A binder for this site on archease, a protein from Actinomycetota, faces a mixed chemical problem. The surface sets acidic side chains beside exposed aromatic rings and small nonpolar residues. Burying the nonpolar parts releases water favorably, while burying a charge is costly unless it finds a partner.

Target sequence: MIRYEAIEHTADAGIRAYGSSLAGVFENCALGMMSLMIEAEGVEQRERVRIEAGGIDLEALLVAWLSEILFRVEAEGWAFGDFQVDEISDTSVSGSGIGERLDPEKHGVKMEIKAATYHMLEVGEKDGHWSAQVIFDV

Starting binder, a 69-residue minibinder with two helices facing the site: RDERERLERAARFFRRKKRRFRAKLDDAEDEGGDPDARYDRRQLRRDIRTNEFMYRLRLRKLRRYLAEQ

A model of the two together, with the target as the first chain:
């Protein structure tokens, strides 16, 4: 099963992610977001950065999770090539992004994502398979 | 010191996102009557609320950190 795929919406970009667990779909959604911004496969897994988020429900939690990652990328100069979710519930998530400091020549900058949004947001399970959809403000 | 700067940067980051979505909401309200604009306004209010919460969280953490120094 694929982990994620890019989707197009008007002038914005998005990701539809898949997983066999809630933790997995959060990991794969984050990886999909990174792959829109850079060539994430070229990121070396040198450092682990702790990322925690909370929300009132799963939708808010997913937006908060992605927003914390965007903060690390935009404001602290991280490039992530992998994510691990250690604990997750309907209202909290803790885990890590794994990668290195961003090097635009090495990592291949593609686009800037300004924010994750609630527009057409989906996160849920059907028959044991999780999926999520996020449209980004670019 | 490093923690202070991180908290300050995070607060500014989420404040900027809140303000960006606020501007989008203002534009959408000027387009009133359009069913698609009405749906977008609800989601934009959620976007604003989430970023406001993350902003306020960072301000509270910053105040606690400074009080303990």
């Amino acid at each position: 099963m694929i982990r994620y795929e890019a989707i197009e919406h008007t002038a914005d970009a998005g990701i539809r992610a898949y997983g066999s667990s809630l933790a997995g779909v959060f990991e794969n959604c984050a990886l999909g977001m990174m792959s829109l911004m850079i060539e994430a496969e070229g990121v070396e897994q040198r450092e682990r950065v702790r990322i925690e988020a909370g929300g009132i429900d799963l939708e808010a939690l997913l937006v908060a999770w992605l927003s914390e990652i965007l903060f690390r990328v935009e404001a602290e100069g991280w490039a992530f090539g992998d994510f691990q979710v250690d604990e997750i519930s309907d209202t909290s998530v803790s885990g890590s992004g794994i990668g290195e400091r961003l090097d635009p020549e090495k990592h291949g900058v593609k686009m800037e994502i300004k924010a994750a949004t609630y527009h057409m947001l989906e996160v849920g399970e059907k028959d044991g398979h999780w999926s999520a959809q996020v449209i980004f403000d670019v | 010191r490093d923690e202070r700067e991180r908290l300050e940067r995070a607060a500014r980051f989420f404040r900027r996102k809140k303000r960006r979505f606020r501007a989008k909401l203002d534009d959408a309200e000027d387009e009133g009557g359009d069913p698609d604009a009405r749906y977008d306004r609800r989601q934009l209010r959620r976007d604003i609320r989430t970023n406001e919460f993350m902003y306020r969280l960072r301000l509270r953490k910053l105040r606690r950190y400074l009080a303990e120094q």

All structures and binding effects here come from predicted complexes and their scores, not from measurement. Each mutant is compared with the parent sequence, the best binder up to that point, and substitutions are always in the binder.

## Mutant 1

Arg6 to Gln, Ala10 to Lys and Lys17 to Glu are strongly disfavored by the calculation, which finds no reliable binding mode. In the parent, Arg6 and Lys17 pair with target Glu76 and Glu74, and Ala10 rests on target Phe71. Charge repulsion at position 17 is one plausible cause.

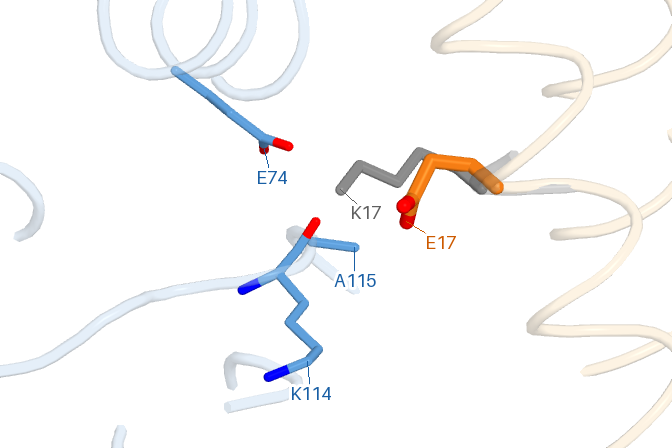
Lys17 to Glu overlaid on the parent pose near target Glu74 and Lys114, with the old side chain gray, the new one orange and target residues blue. The close-ups each come from a single predicted structure, whose polar contacts are dashed; a bond that most other predictions lack is treated as absent in the text.

## Mutant 2

With Arg9 to Lys, Phe13 to Leu and Phe21 to Tyr, predicted affinity is much lower and placement is uncertain. The original residues cover target Phe71, Leu70, Ala115 and Thr117, so even these conservative substitutions may together spoil the fit.

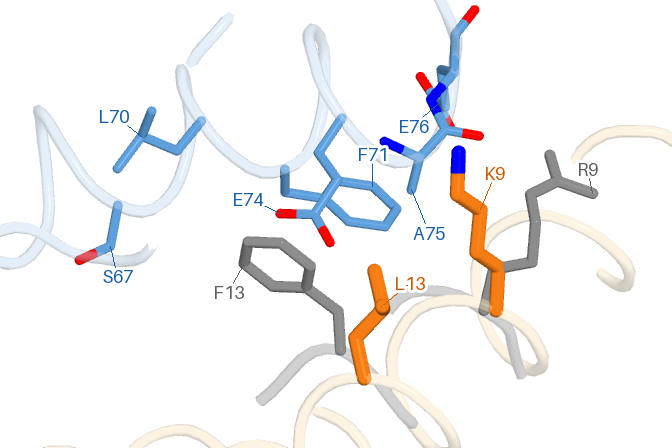
Phe13 to Leu and Arg9 to Lys overlaid on the parent pose near target Phe71 and Glu76.

## Mutant 3

Asp47 to Glu is inferior by the score. Both acids touch target Thr117 and Tyr118 and hydrogen-bond to the latter's backbone, while binder Arg38 gains a salt bridge to target Asp12. These contacts do not explain the decline.

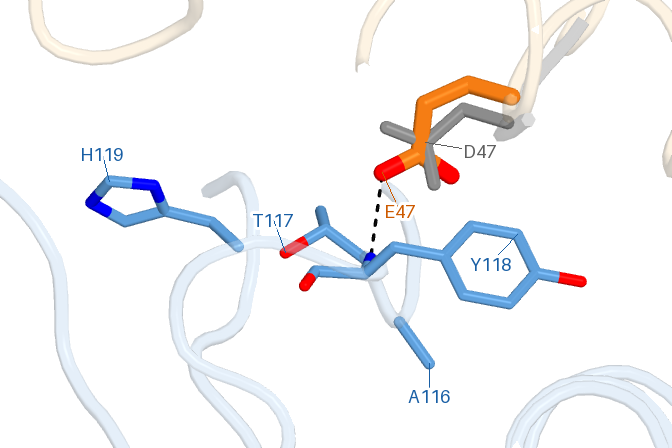
Asp47 to Glu beside target Thr117 and Tyr118.

## Mutant 4

Arg58 to Tyr improves the modelled interface. Arginine pairs with target Glu68 but lies near the positive target Arg72. Tyrosine lies against Glu68 and hydrogen-bonds to it, probably keeping a polar partner without the repulsion. This mutant becomes the parent sequence.

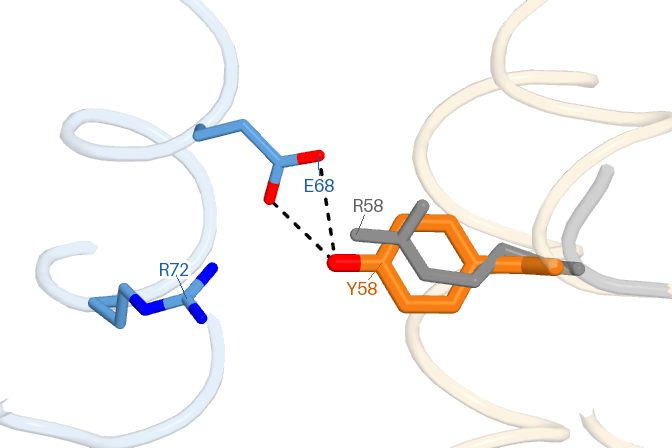
Arg58 to Tyr beside target Glu68 and Arg72.

## Mutant 5

The combination of Arg1 to Tyr, Arg16 to Asn and Arg20 to Pro is far inferior by the score, with no dependable pose. Arg1 has no steady partner, but Arg16 and Arg20 form salt bridges to target Glu74 and Asp137. Besides removing a charge, proline may disrupt the first helix.

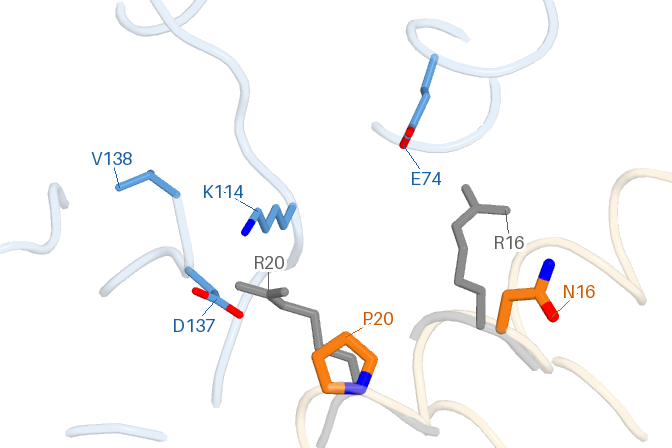
Arg20 to Pro and Arg16 to Asn near target Glu74 and Asp137.

## Mutant 6

Thr50 to Val leaves predicted affinity about level. Valine gives up the hydrogen bond to target Tyr118 but still touches that residue and adds target Val63, apparently an even trade. The parent keeps threonine.

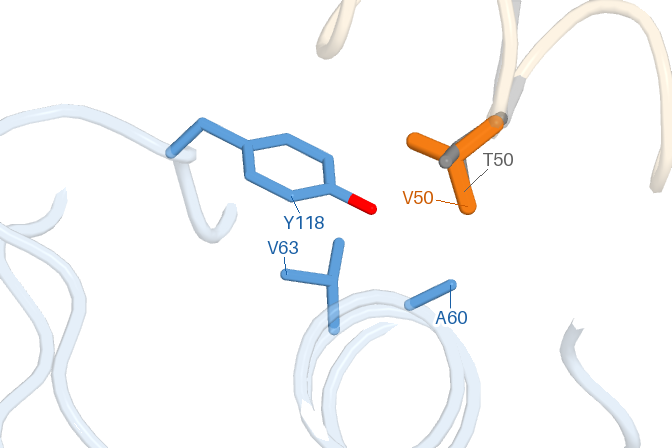
Thr50 to Val beside target Val63 and Tyr118.

## Mutant 7

Phe13 to Tyr is neutral by the score and is not adopted. The ring stays against target Phe71 and Glu74 but leaves Leu70, and binder Lys17 stops packing against target Lys114. The added hydroxyl seems merely tolerated.

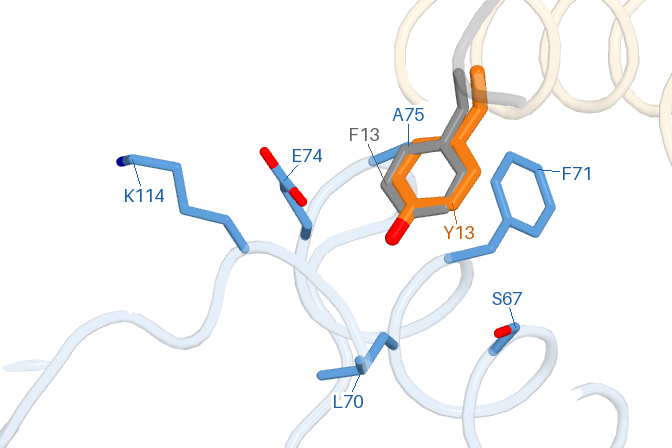
Phe13 to Tyr near target Leu70, Phe71 and Glu74.

## Mutant 8

Arg6 to Lys, Phe13 to Tyr and Lys17 to Gln are favored by the calculation and enter the parent sequence. Position 6 no longer sits near target Arg72, Tyr13 rests on target Phe71, and Gln17 keeps the hydrogen bond to target Lys114's backbone. Binder positions 16 and 17 lose their salt bridges to target Glu74. Reduced repulsion from Arg72 and Lys114 may outweigh that loss.

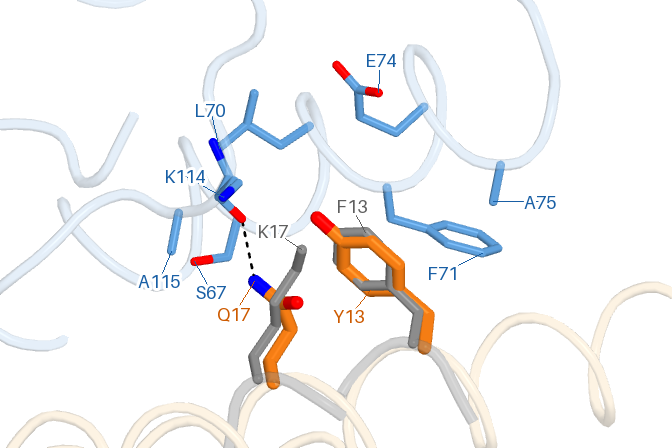
Phe13 to Tyr and Lys17 to Gln near target Phe71, Glu74 and Lys114.

## Mutant 9

After Arg9 to Ser, Ala10 to Ile and Phe53 to Val, the modelled interface deteriorates sharply and no pose is trustworthy. Serine cannot replace Arg9's salt bridge to target Glu76, and isoleucine may crowd target Phe71, where alanine fits. Phe53 only grazes target Gly54 in the parent.

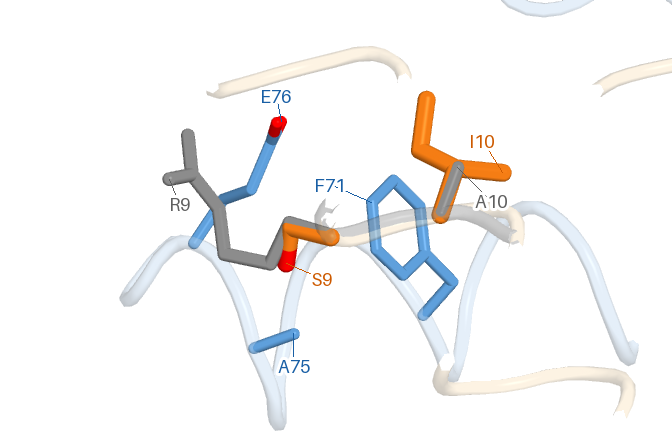
Arg9 to Ser and Ala10 to Ile overlaid on the parent pose near target Phe71 and Glu76.

## Mutant 10

Phe21 to Tyr, Arg38 to Lys and Arg46 to Lys give much lower predicted affinity. Lys38 gains salt bridges to target Asp12 and Asp137, and Lys46 keeps the one to target Glu59. However, Tyr21 loses target Thr117, and binder Phe14 and Met54 lose contacts along the target helix. New charge pairs may not compensate for poorer packing.

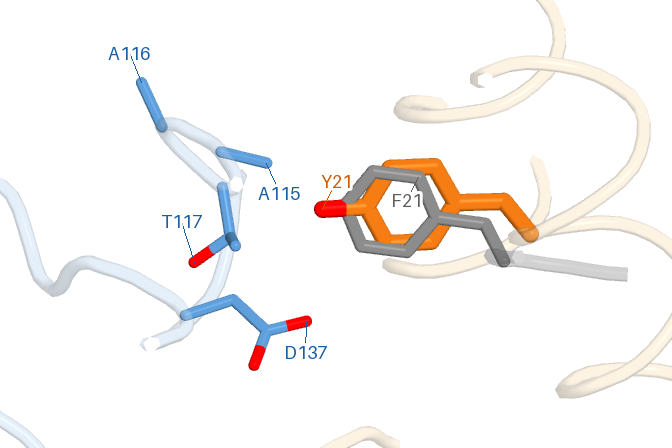
Phe21 to Tyr near target Ala115 and Thr117.

## Mutant 11

The calculation strongly disfavors Lys6 to Arg, Lys24 to Leu and Met54 to Tyr, yielding no credible pose. Leucine cannot reproduce Lys24's pairing with target Asp137. A rigid ring may also fit badly where flexible methionine lies across target Ala64, Ser67 and Glu68.

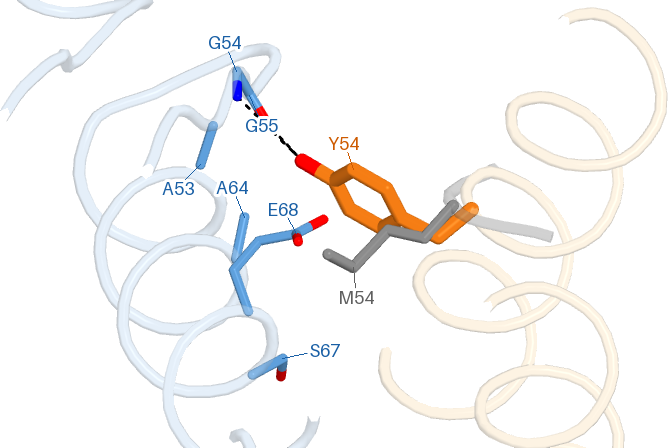
Met54 to Tyr near target Ala64, Ser67 and Glu68.

## Mutant 12

Arg46 to Lys alone is far inferior by the score. Lysine still touches target Tyr118 but misses the salt bridge to target Glu59, and binder Thr50 stops packing against Tyr118. This parent may depend on arginine's longer reach and broad, flat tip.

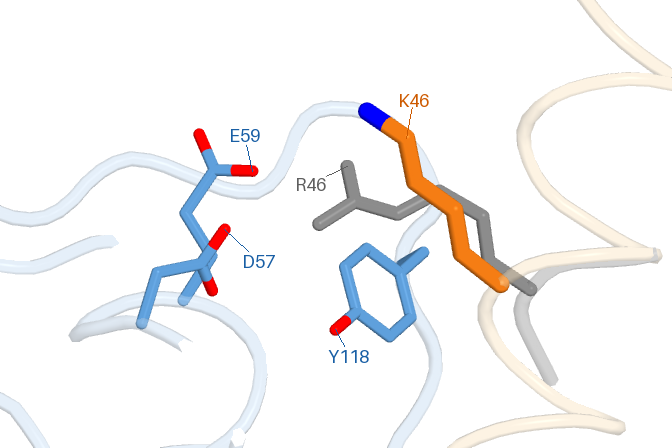
Arg46 to Lys beside target Glu59 and Tyr118.

## Mutant 13

Predicted affinity is higher with Ala37 to Ile, Gln43 to Asn and Asp47 to Leu, and all are carried forward. Ile37 newly reaches target His119, while Asn43 and Leu47 stay against target Tyr118, although position 47 loses its backbone hydrogen bond. Binder Arg38 settles against target His119 and Ile135 and bonds to Phe136's backbone, as the first helix loses contacts with target Lys114 and Ala115. Better nonpolar coverage may explain the gain, but no substitution is tested separately.

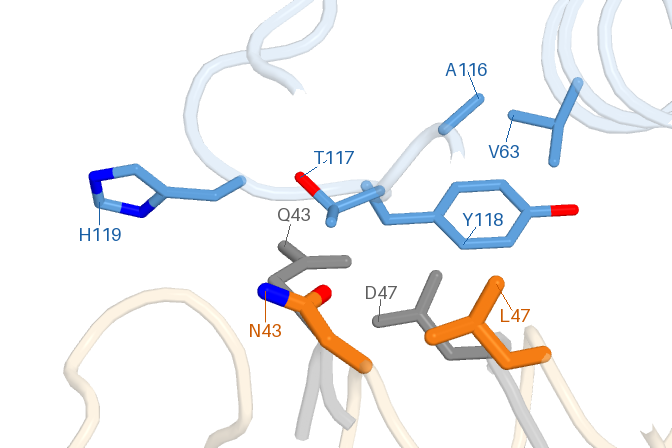
Asp47 to Leu and Gln43 to Asn near target Tyr118 and His119.

## Mutant 14

With Arg46 to Thr, the modelled interface deteriorates greatly. Threonine touches target Tyr118 but cannot form the salt bridge to target Glu59, and binder Leu57 leaves target Ala53. A short, neutral side chain seems a poor replacement here.

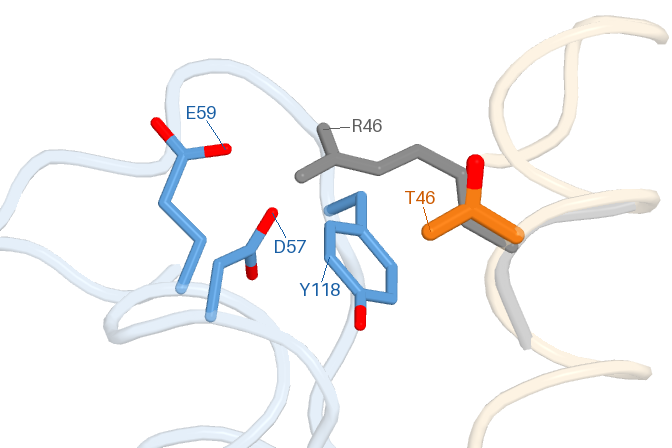
Arg46 to Thr beside target Glu59 and Tyr118.

## Mutant 15

Arg9 to Phe makes little difference to the score, so the parent stands. Arginine now only brushes target Phe71, whereas phenylalanine lies against it and target Ala75. The added contact brings no evident reward.

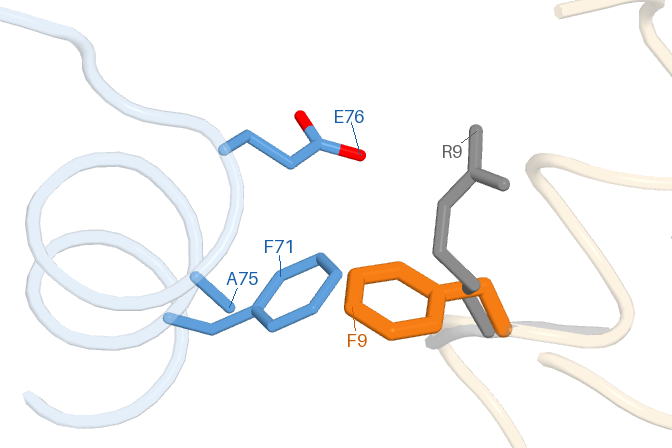
Arg9 to Phe near target Phe71 and Ala75.

## Mutant 16

Tyr13 to Ile, Gln17 to Met and Lys61 to Tyr are heavily disfavored by the calculation. The binder adopts a different pose: position 13 moves from target Phe71 to Val63 and Tyr118, and Met17 takes over at Phe71. Position 61 loses its salt bridge to target Glu52. The new nonpolar side chains may encourage a poorer arrangement.

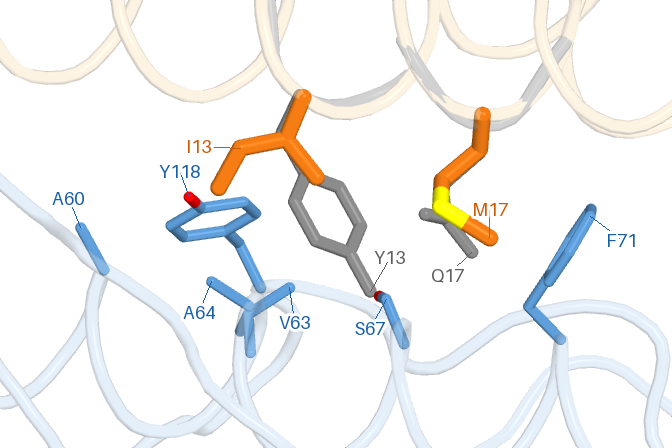
Tyr13 to Ile and Gln17 to Met near target Val63, Phe71 and Tyr118, with the parent overlaid on the new pose.

## Mutant 17

Predicted affinity barely changes with Tyr13 to Phe, Phe14 to Tyr and Arg46 to Lys, and none is retained. Phe13 keeps target Phe71, and Lys46 pairs with target Glu59. Tyr14 hydrogen-bonds to target Glu68, perhaps offsetting the packing lost by binder Met54 and Leu57.

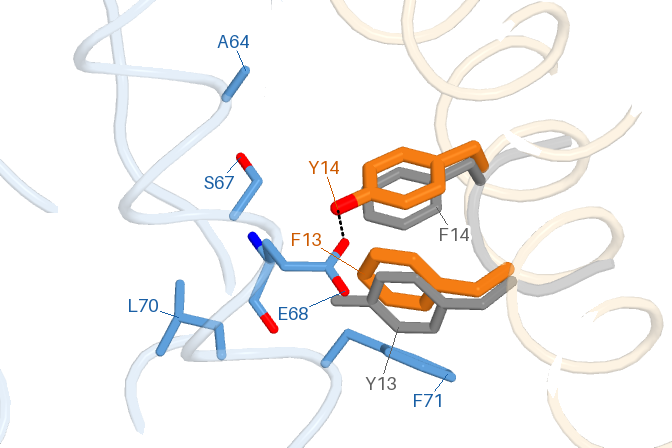
Phe14 to Tyr and Tyr13 to Phe near target Glu68 and Phe71.

## Mutant 18

Phe14 to Leu, Arg49 to Asn and Tyr58 to Phe score as far inferior. The pose shifts, taking positions 14 and 58 from target Glu68 to Phe71, while position 49 still has no steady partner. Phenylalanine lacks the hydroxyl that holds Glu68, which may contribute to the slippage.

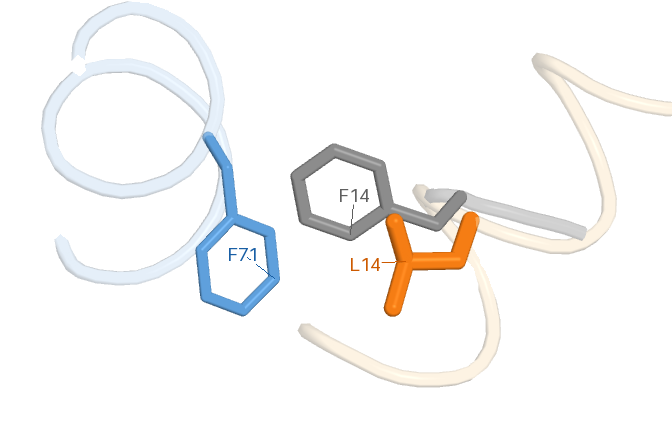
Phe14 to Leu near target Phe71, with the parent overlaid on the new pose.

## Mutant 19

Arg46 to Lys, now in the current parent, is neutral by the score and is not kept. As in mutant 12, lysine touches target Tyr118 without pairing with target Glu59; binder Leu57 also leaves target Ala53. The missing salt bridge alone therefore cannot explain the earlier drop. The substitutions from mutant 13 may cushion the change.

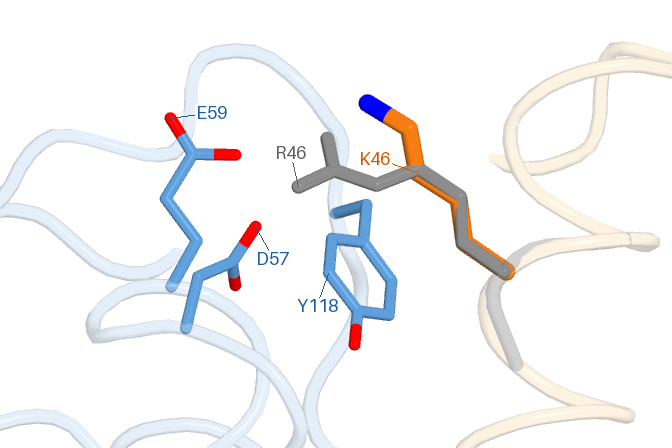
Arg46 to Lys beside target Glu59 and Tyr118.

## What the predictions favor

The best design is mutant 13, which also carries the substitutions of mutants 4 and 8. It is far superior to the start by the score, with a confidently predicted interface.

Final binder: RDEREKLERAARYFRRQKRRFRAKLDDAEDEGGDPDIRYDRRNLRRLIRTNEFMYRLYLRKLRRYLAEQ

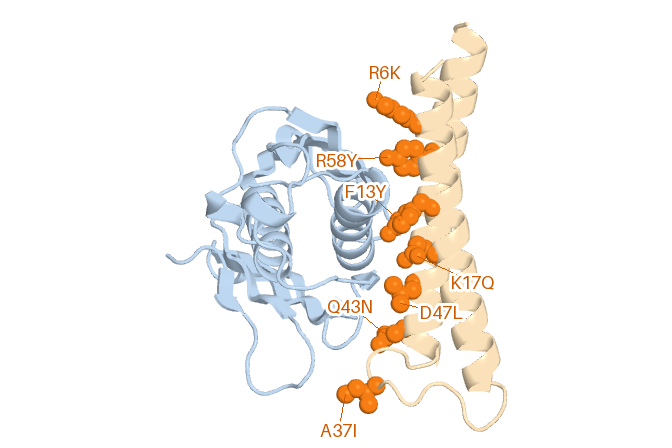
The final complex, with the target pale blue, the binder pale orange and side chains that differ from the start as orange spheres.

The predictions favor covering the target's exposed rings. Target Phe71 takes a small Ala10 and an aromatic residue at binder position 13, either Phe or Tyr. Target Tyr118 is surrounded by binder Asn43, Arg46, Leu47 and Thr50 (where Val also serves), and target His119 meets binder Ile37. Binder Phe14, Phe53, Met54 and Leu57 extend the packing over the target's helix and neighboring strand and loop.

The target's acids receive well-placed partners: binder Arg38 for Asp12 and Asp137, Tyr39 for Asp137, and Lys61 for Glu52. Position 46, facing target Glu59, favors a long cation, with Arg more dependable than Lys. At position 58, a neutral hydrogen-bonding tyrosine suits target Glu68 better than arginine does.

The calculations argue against a positive charge near target Arg72, Thr at position 46 and Glu at position 47. More tentatively, since these come only in combinations, they discourage bulk at position 10, aliphatic replacements for the rings at 13 and 14, Tyr at 21 or 54, and proline within the first helix.